Scientist: The target is L-rhamnose mutarotase from an Acidobacteriota bacterium, and the binder is a nanobody.

The target sequence is: MSKTYNIKRFGNVIELKADKLEEYKALHSDSHPGVRHLLTKHNIKNYSIFLHQFDDGKYFLFSYFEYVGLDFDRDMEQLKTDPENQRWWELTDPCQIPLKNRQPDEQWSQMEEVYHND

The starting nanobody is: QVQLQESGGGLVQAGGSLRLSCAASGTILSDFATGWYRQAPGKEREFVATIDSGGGTYYADSVKGRFTISRDNAKNTVYLQMNSLKPEDTAVYYCAVLLNGEYGIPAVVRYWGQGTQVTVSS

Modelled complex:
């Protein structure tokens, strides 16, 4: 009898500093591999970041990714402590403004999934 | 290179006040979450307070209402105003710059200061 492994899906949101818009896009361009290999190593796939400007002129980033591994907490701990990933966050954290209603310890705020269709 | 220099520690009687400062070079504190941790003898280093890049502040329950974290961007300095001090606040206090990417993963400290001693006598 085969086992079925569930894909975990994550949606997150954060504000982008308006004066960091071009820098943020450049950091994520196809010519900048960033930490894509670390995301793959730690079982993260289908990672997209969407940008939207609201009526008040503020920019927000909406991310989506899937986790396909067996031990999320271990993968995230290894990613968190990886020096290459820390250098990456040192570049991306300055571009972002945490939401006022975020949980303690959050940079990005996790969103509730309210619909999924395979 | 990033350097964090704490100052303002010392000996104070219970009920007194101190203000700690953390001056940074090599980084811009307002680009990151910055905070204070403390370590009493024989104990693990524990969270005290943070201020995020948007100015949001967070406190450990043991210090809420007594301690206030703030930042002066022009001086690239983070402060901890400590009021109503208790003997259990005695510790070495460390300034920290934190990284906190996506996924709701707890922050990781990227840079530590060298620490400043706070001693609260009864």

What is the site like?

Colleague: It spans helices, strands and loops, mixing aromatic side chains with charged ones. All structures and outcomes here are computed, with none measured experimentally. Numbering runs sequentially along each chain, without an antibody scheme. Each nanobody mutant is compared with the parent sequence, meaning the best design so far.

Scientist: What do D52F in CDR2 and G101K in CDR3 do?

Colleague: They are predicted to be strongly deleterious. Binder D52 lies against target P98 and forms a salt bridge with target R102, which phenylalanine cannot do. Binder G101 grazes the target, so lysine may not fit. The mutant has no reliable pose to check either idea against.

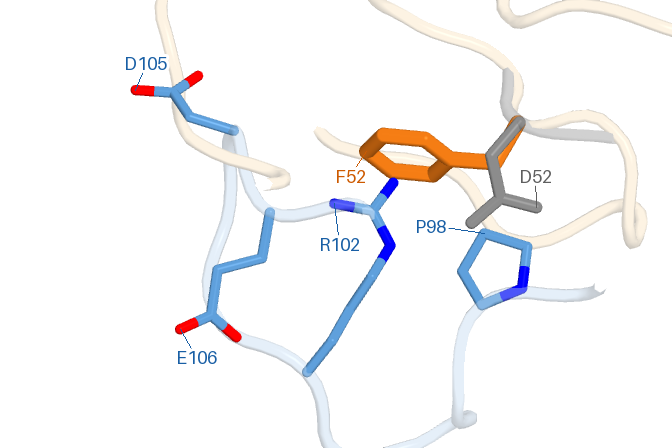
D52F is overlaid on the parent's pose, with the old side chain gray, the new one orange, and target P98, R102, D105 and E106 blue. Only one of the repeated predictions is pictured each time, with dashes for its possible hydrogen bonds; only those that persist from model to model count as bonds in the text.

Scientist: And F32W in CDR1 with G104S in CDR3?

Colleague: That pair is also predicted to be strongly deleterious. Tryptophan keeps phenylalanine's contacts with target E90, D93 and P94, and serine adds a hydrogen bond to target N12. Binder Y111 stops packing against target E90, but that hardly explains so large a drop.

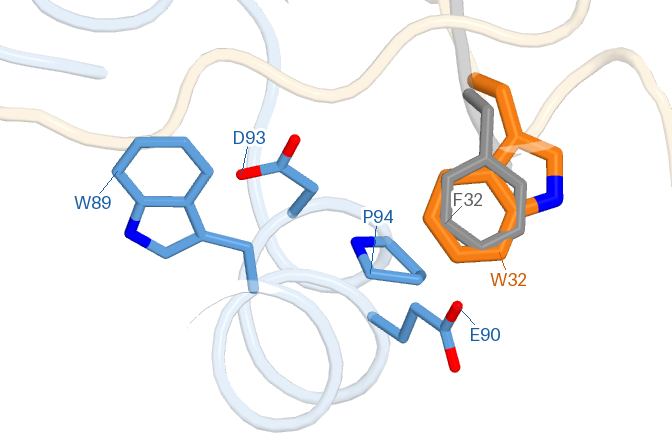
F32W is shown with target W89, E90, D93 and P94.

Scientist: What about N100P and Y103L, both in CDR3?

Colleague: The predicted effect is deleterious. Proline has no backbone NH, and asparagine's hydrogen bonds to target D93, D105 and E106 disappear. Leucine keeps tyrosine's contact with target I44 but trades M76 and L79 for Y47, F65 and W89. This mutant alone cannot separate the two effects.

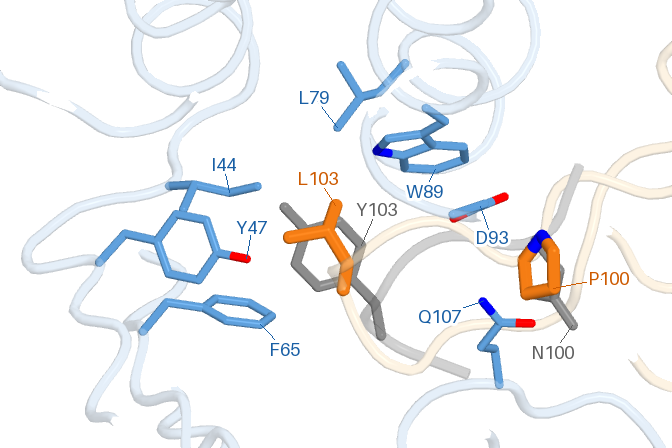
Y103L and N100P appear with target I44, Y47, F65, D93 and Q107.

Scientist: How does F32L fare with L99Y in CDR3?

Colleague: It is predicted to be highly deleterious. Leucine at 32 only grazes target D93, giving up the ring's broad contact. Tyrosine at 99 keeps target W89 but loses Q86 and E90. New CDR3 contacts elsewhere apparently cannot replace this packing.

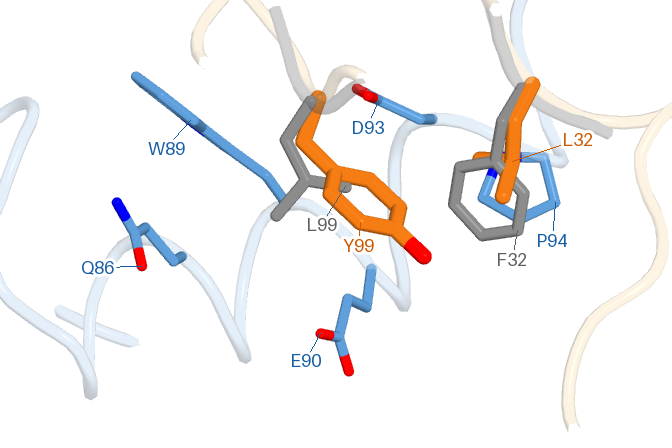
L99Y and F32L are drawn with target Q86, W89, E90, D93 and P94.

Scientist: Suppose CDR3 takes G101R and V108T?

Colleague: A strongly deleterious effect is predicted. Threonine rests on target K80 as valine does, and arginine gains a salt bridge to target E106. Replacing glycine may distort the loop, though threonine's share is unknown.

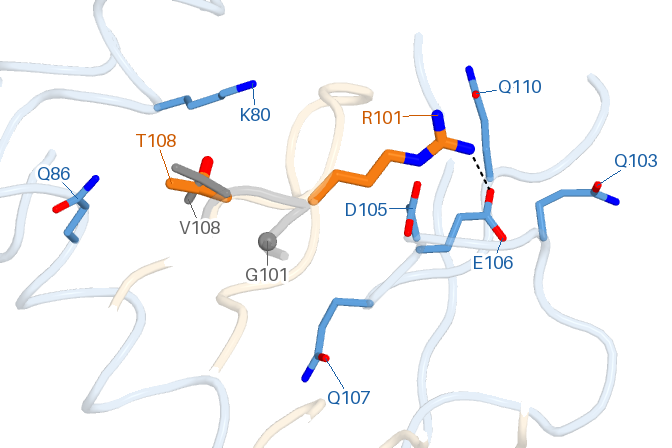
G101R and V108T appear with target K80 and E106, with the old binder overlaid on the new pose.

Scientist: What happens with N100S and Y103L?

Colleague: These are predicted to be beneficial, and both enter the parent sequence. Serine keeps the backbone hydrogen bond to target D93 and bonds to Q107 in place of D105 and E106. Leucine leaves target M76 and L79 to sit against I44, Y47 and F65, a suitably hydrophobic patch. Binder G101 gains a backbone bond to target W108, while binder E102 exchanges a bond to target Y47 for bonds to Y24 and H28. Only position 100 distinguishes this from the earlier proline mutant, so serine is favored there, plausibly because it retains the NH.

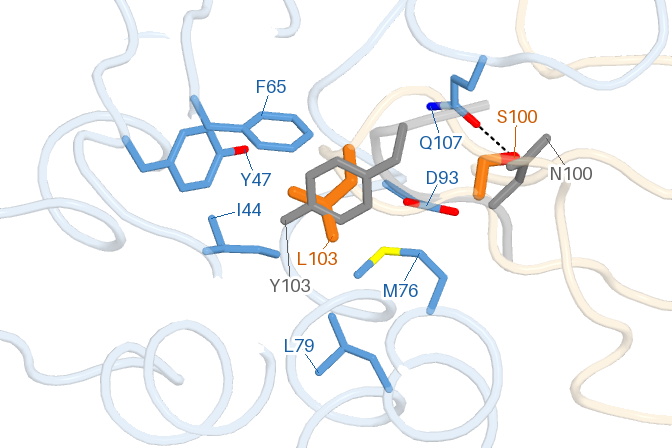
Y103L and N100S are shown with target I44, Y47, F65, D93 and Q107.

Scientist: And Y58D in CDR2 with A107S in CDR3?

Colleague: This pair is predicted to be beneficial and joins the parent sequence too. Where tyrosine simply lies against target R102 and P104, aspartate forms a salt bridge with R102 and still touches P104. Serine's hydroxyl bonds to target D105, which alanine only brushes, and binder G56 gains a backbone bond to target R102. Either substitution could be responsible.

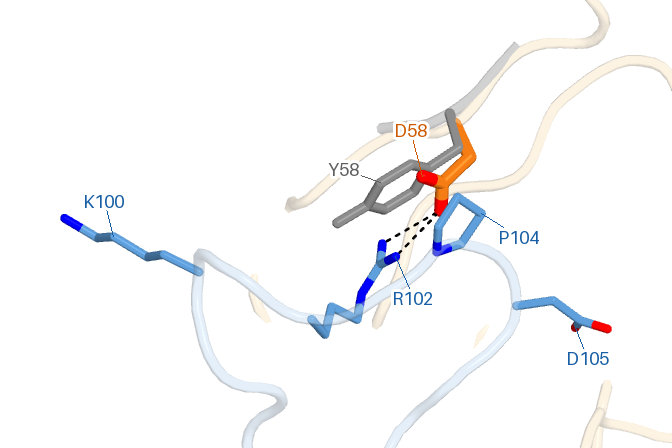
Y58D appears with target K100, R102, P104 and D105.

Scientist: What of D31Y in CDR1 with L99E?

Colleague: They are predicted to be strongly deleterious. Tyrosine loses aspartate's salt bridge to target K17. Glutamate puts a negative charge near target E90, where leucine packs in the parent, so repulsion probably contributes.

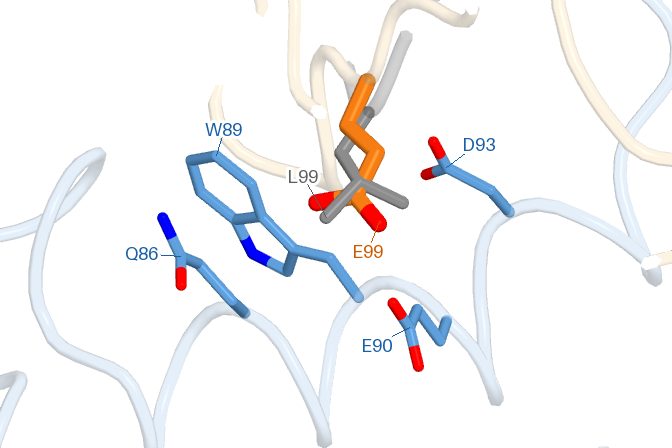
L99E is drawn with target Q86, W89, E90 and D93.

Scientist: How about L98G and Y111W in CDR3?

Colleague: The prediction is deleterious. Position 98 hardly meets the target either way, although glycine might loosen the loop. Tryptophan still lies against target E90 but loses the hydrogen bond that tyrosine makes to it.

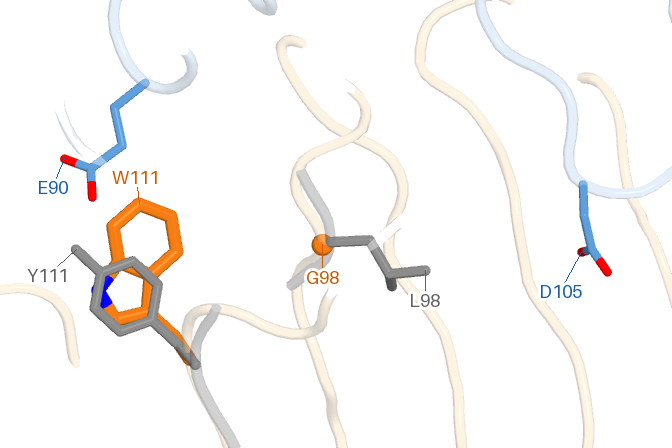
Y111W and L98G are shown with target E90 and D105.

Scientist: What does D58K do alongside G104L?

Colleague: Together they are predicted to be highly deleterious. Lysine swaps the salt bridge with target R102 for one with D105, and leucine reaches target F10 and Q110, beyond glycine's light contacts. Meanwhile binder G56 loses its bond to target R102, and binder E102 its bonds to target Y24 and H28. The new contacts seem to displace more useful ones.

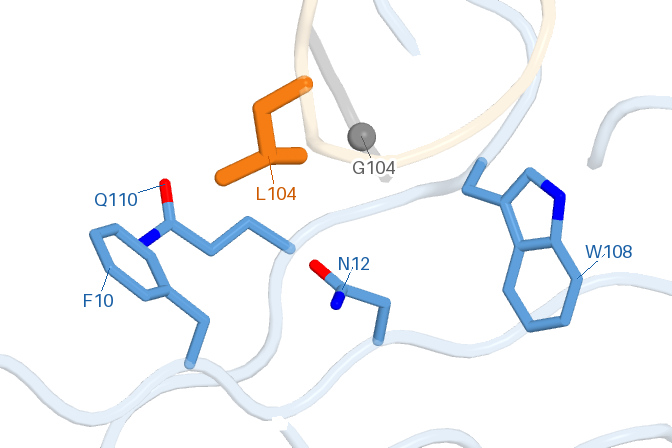
G104L appears with target F10, N12, W108 and Q110.

Scientist: And G54A in CDR2 with S100P?

Colleague: A large deleterious effect is predicted. Alanine, like glycine, skims target I97 and P98. Proline again removes the backbone bond to target D93, and binder S53 and G101 lose their bonds to target Q96 and W108, respectively. That fits a need for the NH at 100.

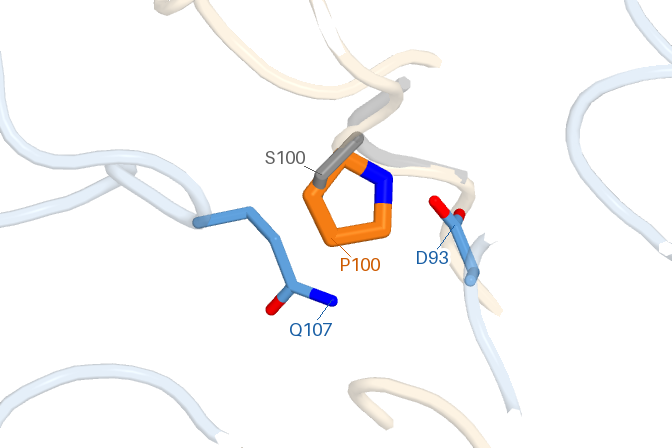
S100P is shown with target D93 and Q107.

Scientist: What if CDR3 carries P106Y and S107E?

Colleague: That is predicted to be deleterious. Tyrosine lies against target M76 and K80 but lacks proline's backbone bond to K80. Glutamate replaces serine's hydrogen bond to target D105 with plain contact, bringing two acids together, which is probably unfavorable.

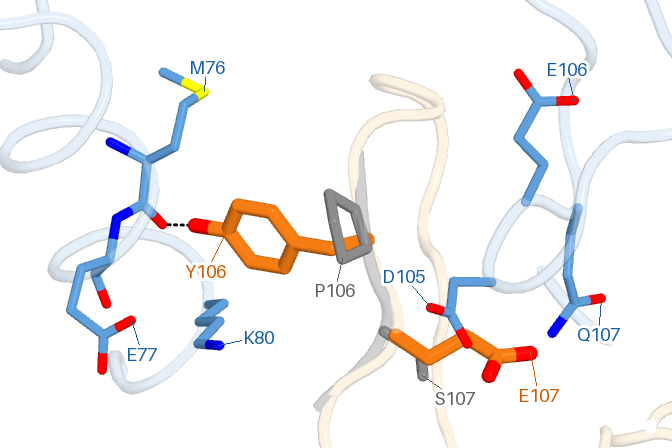
P106Y and S107E are drawn with target M76, K80 and D105.

Scientist: How do S30A and F32W in CDR1 fare?

Colleague: They are predicted to be deleterious. Position 30 still just brushes target K17, and tryptophan meets the same residues as phenylalanine. The contacts leave this unexplained.

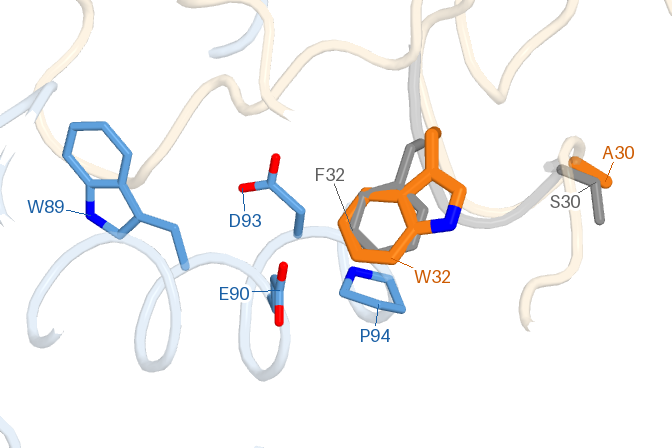
F32W and S30A appear with target W89, E90, D93 and P94.

Scientist: What about G54S with G101I?

Colleague: Strongly deleterious is the prediction. Position 54 remains peripheral. Isoleucine touches target W89 but forfeits glycine's backbone bonds to D93 and W108, and neighboring binder E102 loses its backbone bond to target Y47. The loop may need glycine's small size or flexibility.

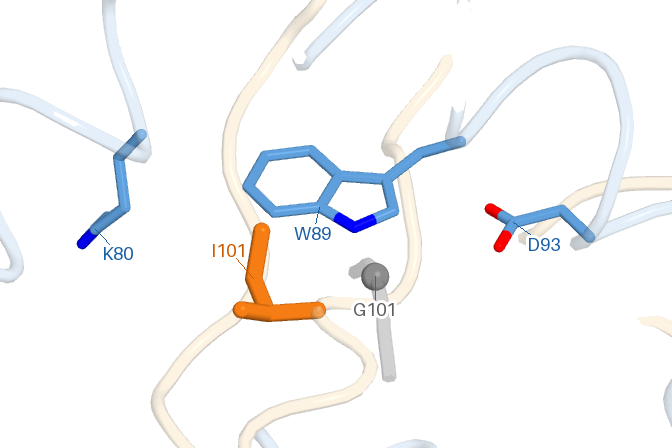
G101I is shown with target K80, W89 and D93.

Scientist: And D31P with S107G?

Colleague: The combination is predicted to be deleterious. Proline keeps contact with target P94 but cannot pair with K17, and glycine has no hydroxyl for target D105. Either lost polar link could matter.

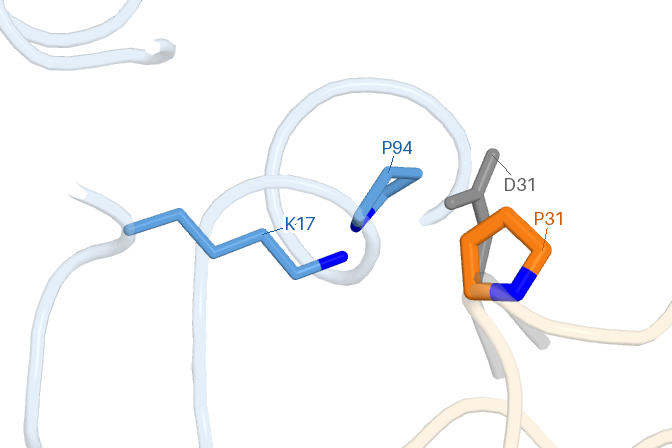
D31P appears with target K17 and P94.

Scientist: What comes of D52F with R110N in CDR3?

Colleague: The predicted result is deleterious. Phenylalanine keeps the packing against target P98 and R102 without the salt bridge. Asparagine reduces arginine's salt bridge with target E90 to a hydrogen bond and loses Q86. Hydrogen bonds gained elsewhere apparently fail to offset the missing charge pairs.

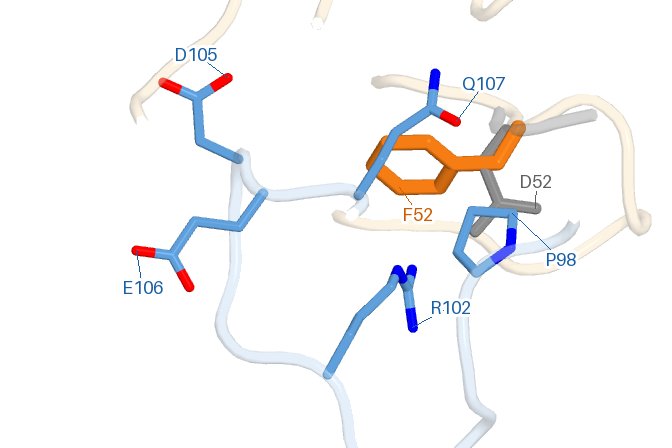
D52F is drawn with target P98, R102 and Q107.

Scientist: How about S100L and E102Q in CDR3?

Colleague: These are predicted to be deleterious. Leucine preserves the backbone bond to target D93 and adds contact with E106. Glutamine bonds to target Y47 but loses glutamate's bonds to Y24, H28, W88 and Q96. Since the two are similar in shape, that network may depend on the carboxylate.

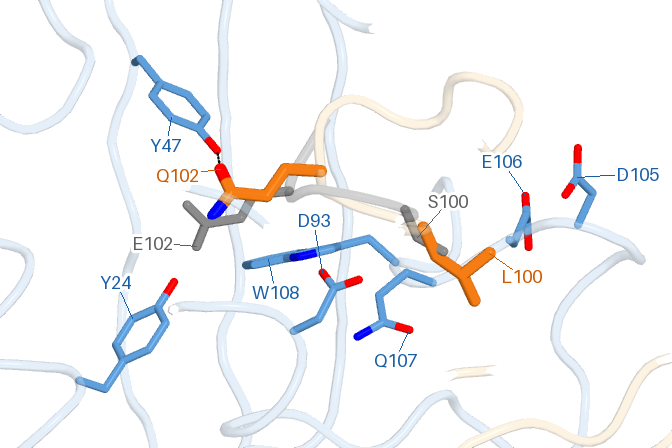
E102Q and S100L are shown with target Y24, Y47, D93, Q107 and W108.

Scientist: And L99M with E102I?

Colleague: The pair is predicted to be strongly deleterious. Methionine retains target W89 and E90 but loses Q86. Isoleucine merely grazes target W89, and glutamate's whole hydrogen-bond network vanishes, which is probably the greater loss.

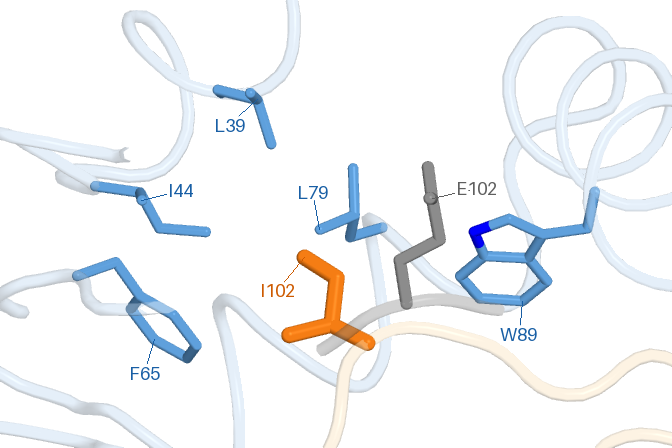
E102I appears with target L39, I44, F65, L79 and W89, with the old binder overlaid on the new pose.

Scientist: Which design is best overall?

Colleague: The one carrying Y58D, N100S, Y103L and A107S. Together these are predicted to be strongly beneficial relative to the start, and the interface is modelled with confidence.

Its sequence is: QVQLQESGGGLVQAGGSLRLSCAASGTILSDFATGWYRQAPGKEREFVATIDSGGGTDYADSVKGRFTISRDNAKNTVYLQMNSLKPEDTAVYYCAVLLSGELGIPSVVRYWGQGTQVTVSS

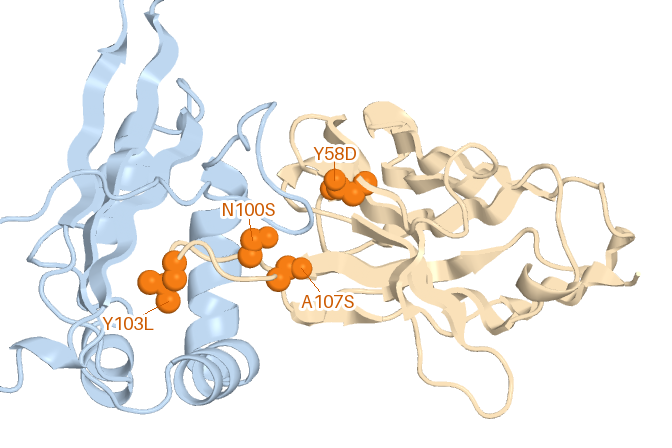
The final complex shows the target in pale blue and the binder in pale orange, with side chains that differ from the start as orange spheres.

Scientist: So what does this target want from a binder?

Colleague: The substitutions come in pairs, so most single-position preferences are inferences. In the binder's CDR3, the predictions favor leucine at 99 against target W89, serine at 100 with its NH available to target D93, and glycine at 101. They favor glutamate at 102 among target Y24, H28, W88 and Q96, followed by leucine at 103 on the hydrophobic patch. Binder I105, never varied, covers target F72, M76 and K80.

Around that core, they favor complementary charges: binder D31 with target K17, binder D52 and D58 with target R102, and binder R110 with target E90. Binder F32 supplies aromatic packing, while hydroxyls on binder S107 and Y111 suit target D105 and E90.

They disfavor proline at binder position 100, side chains at 101 or 104, a larger or smaller residue at 32, acids beside target E90 or D105, and trading established hydrogen bonds or salt bridges for extra bulk.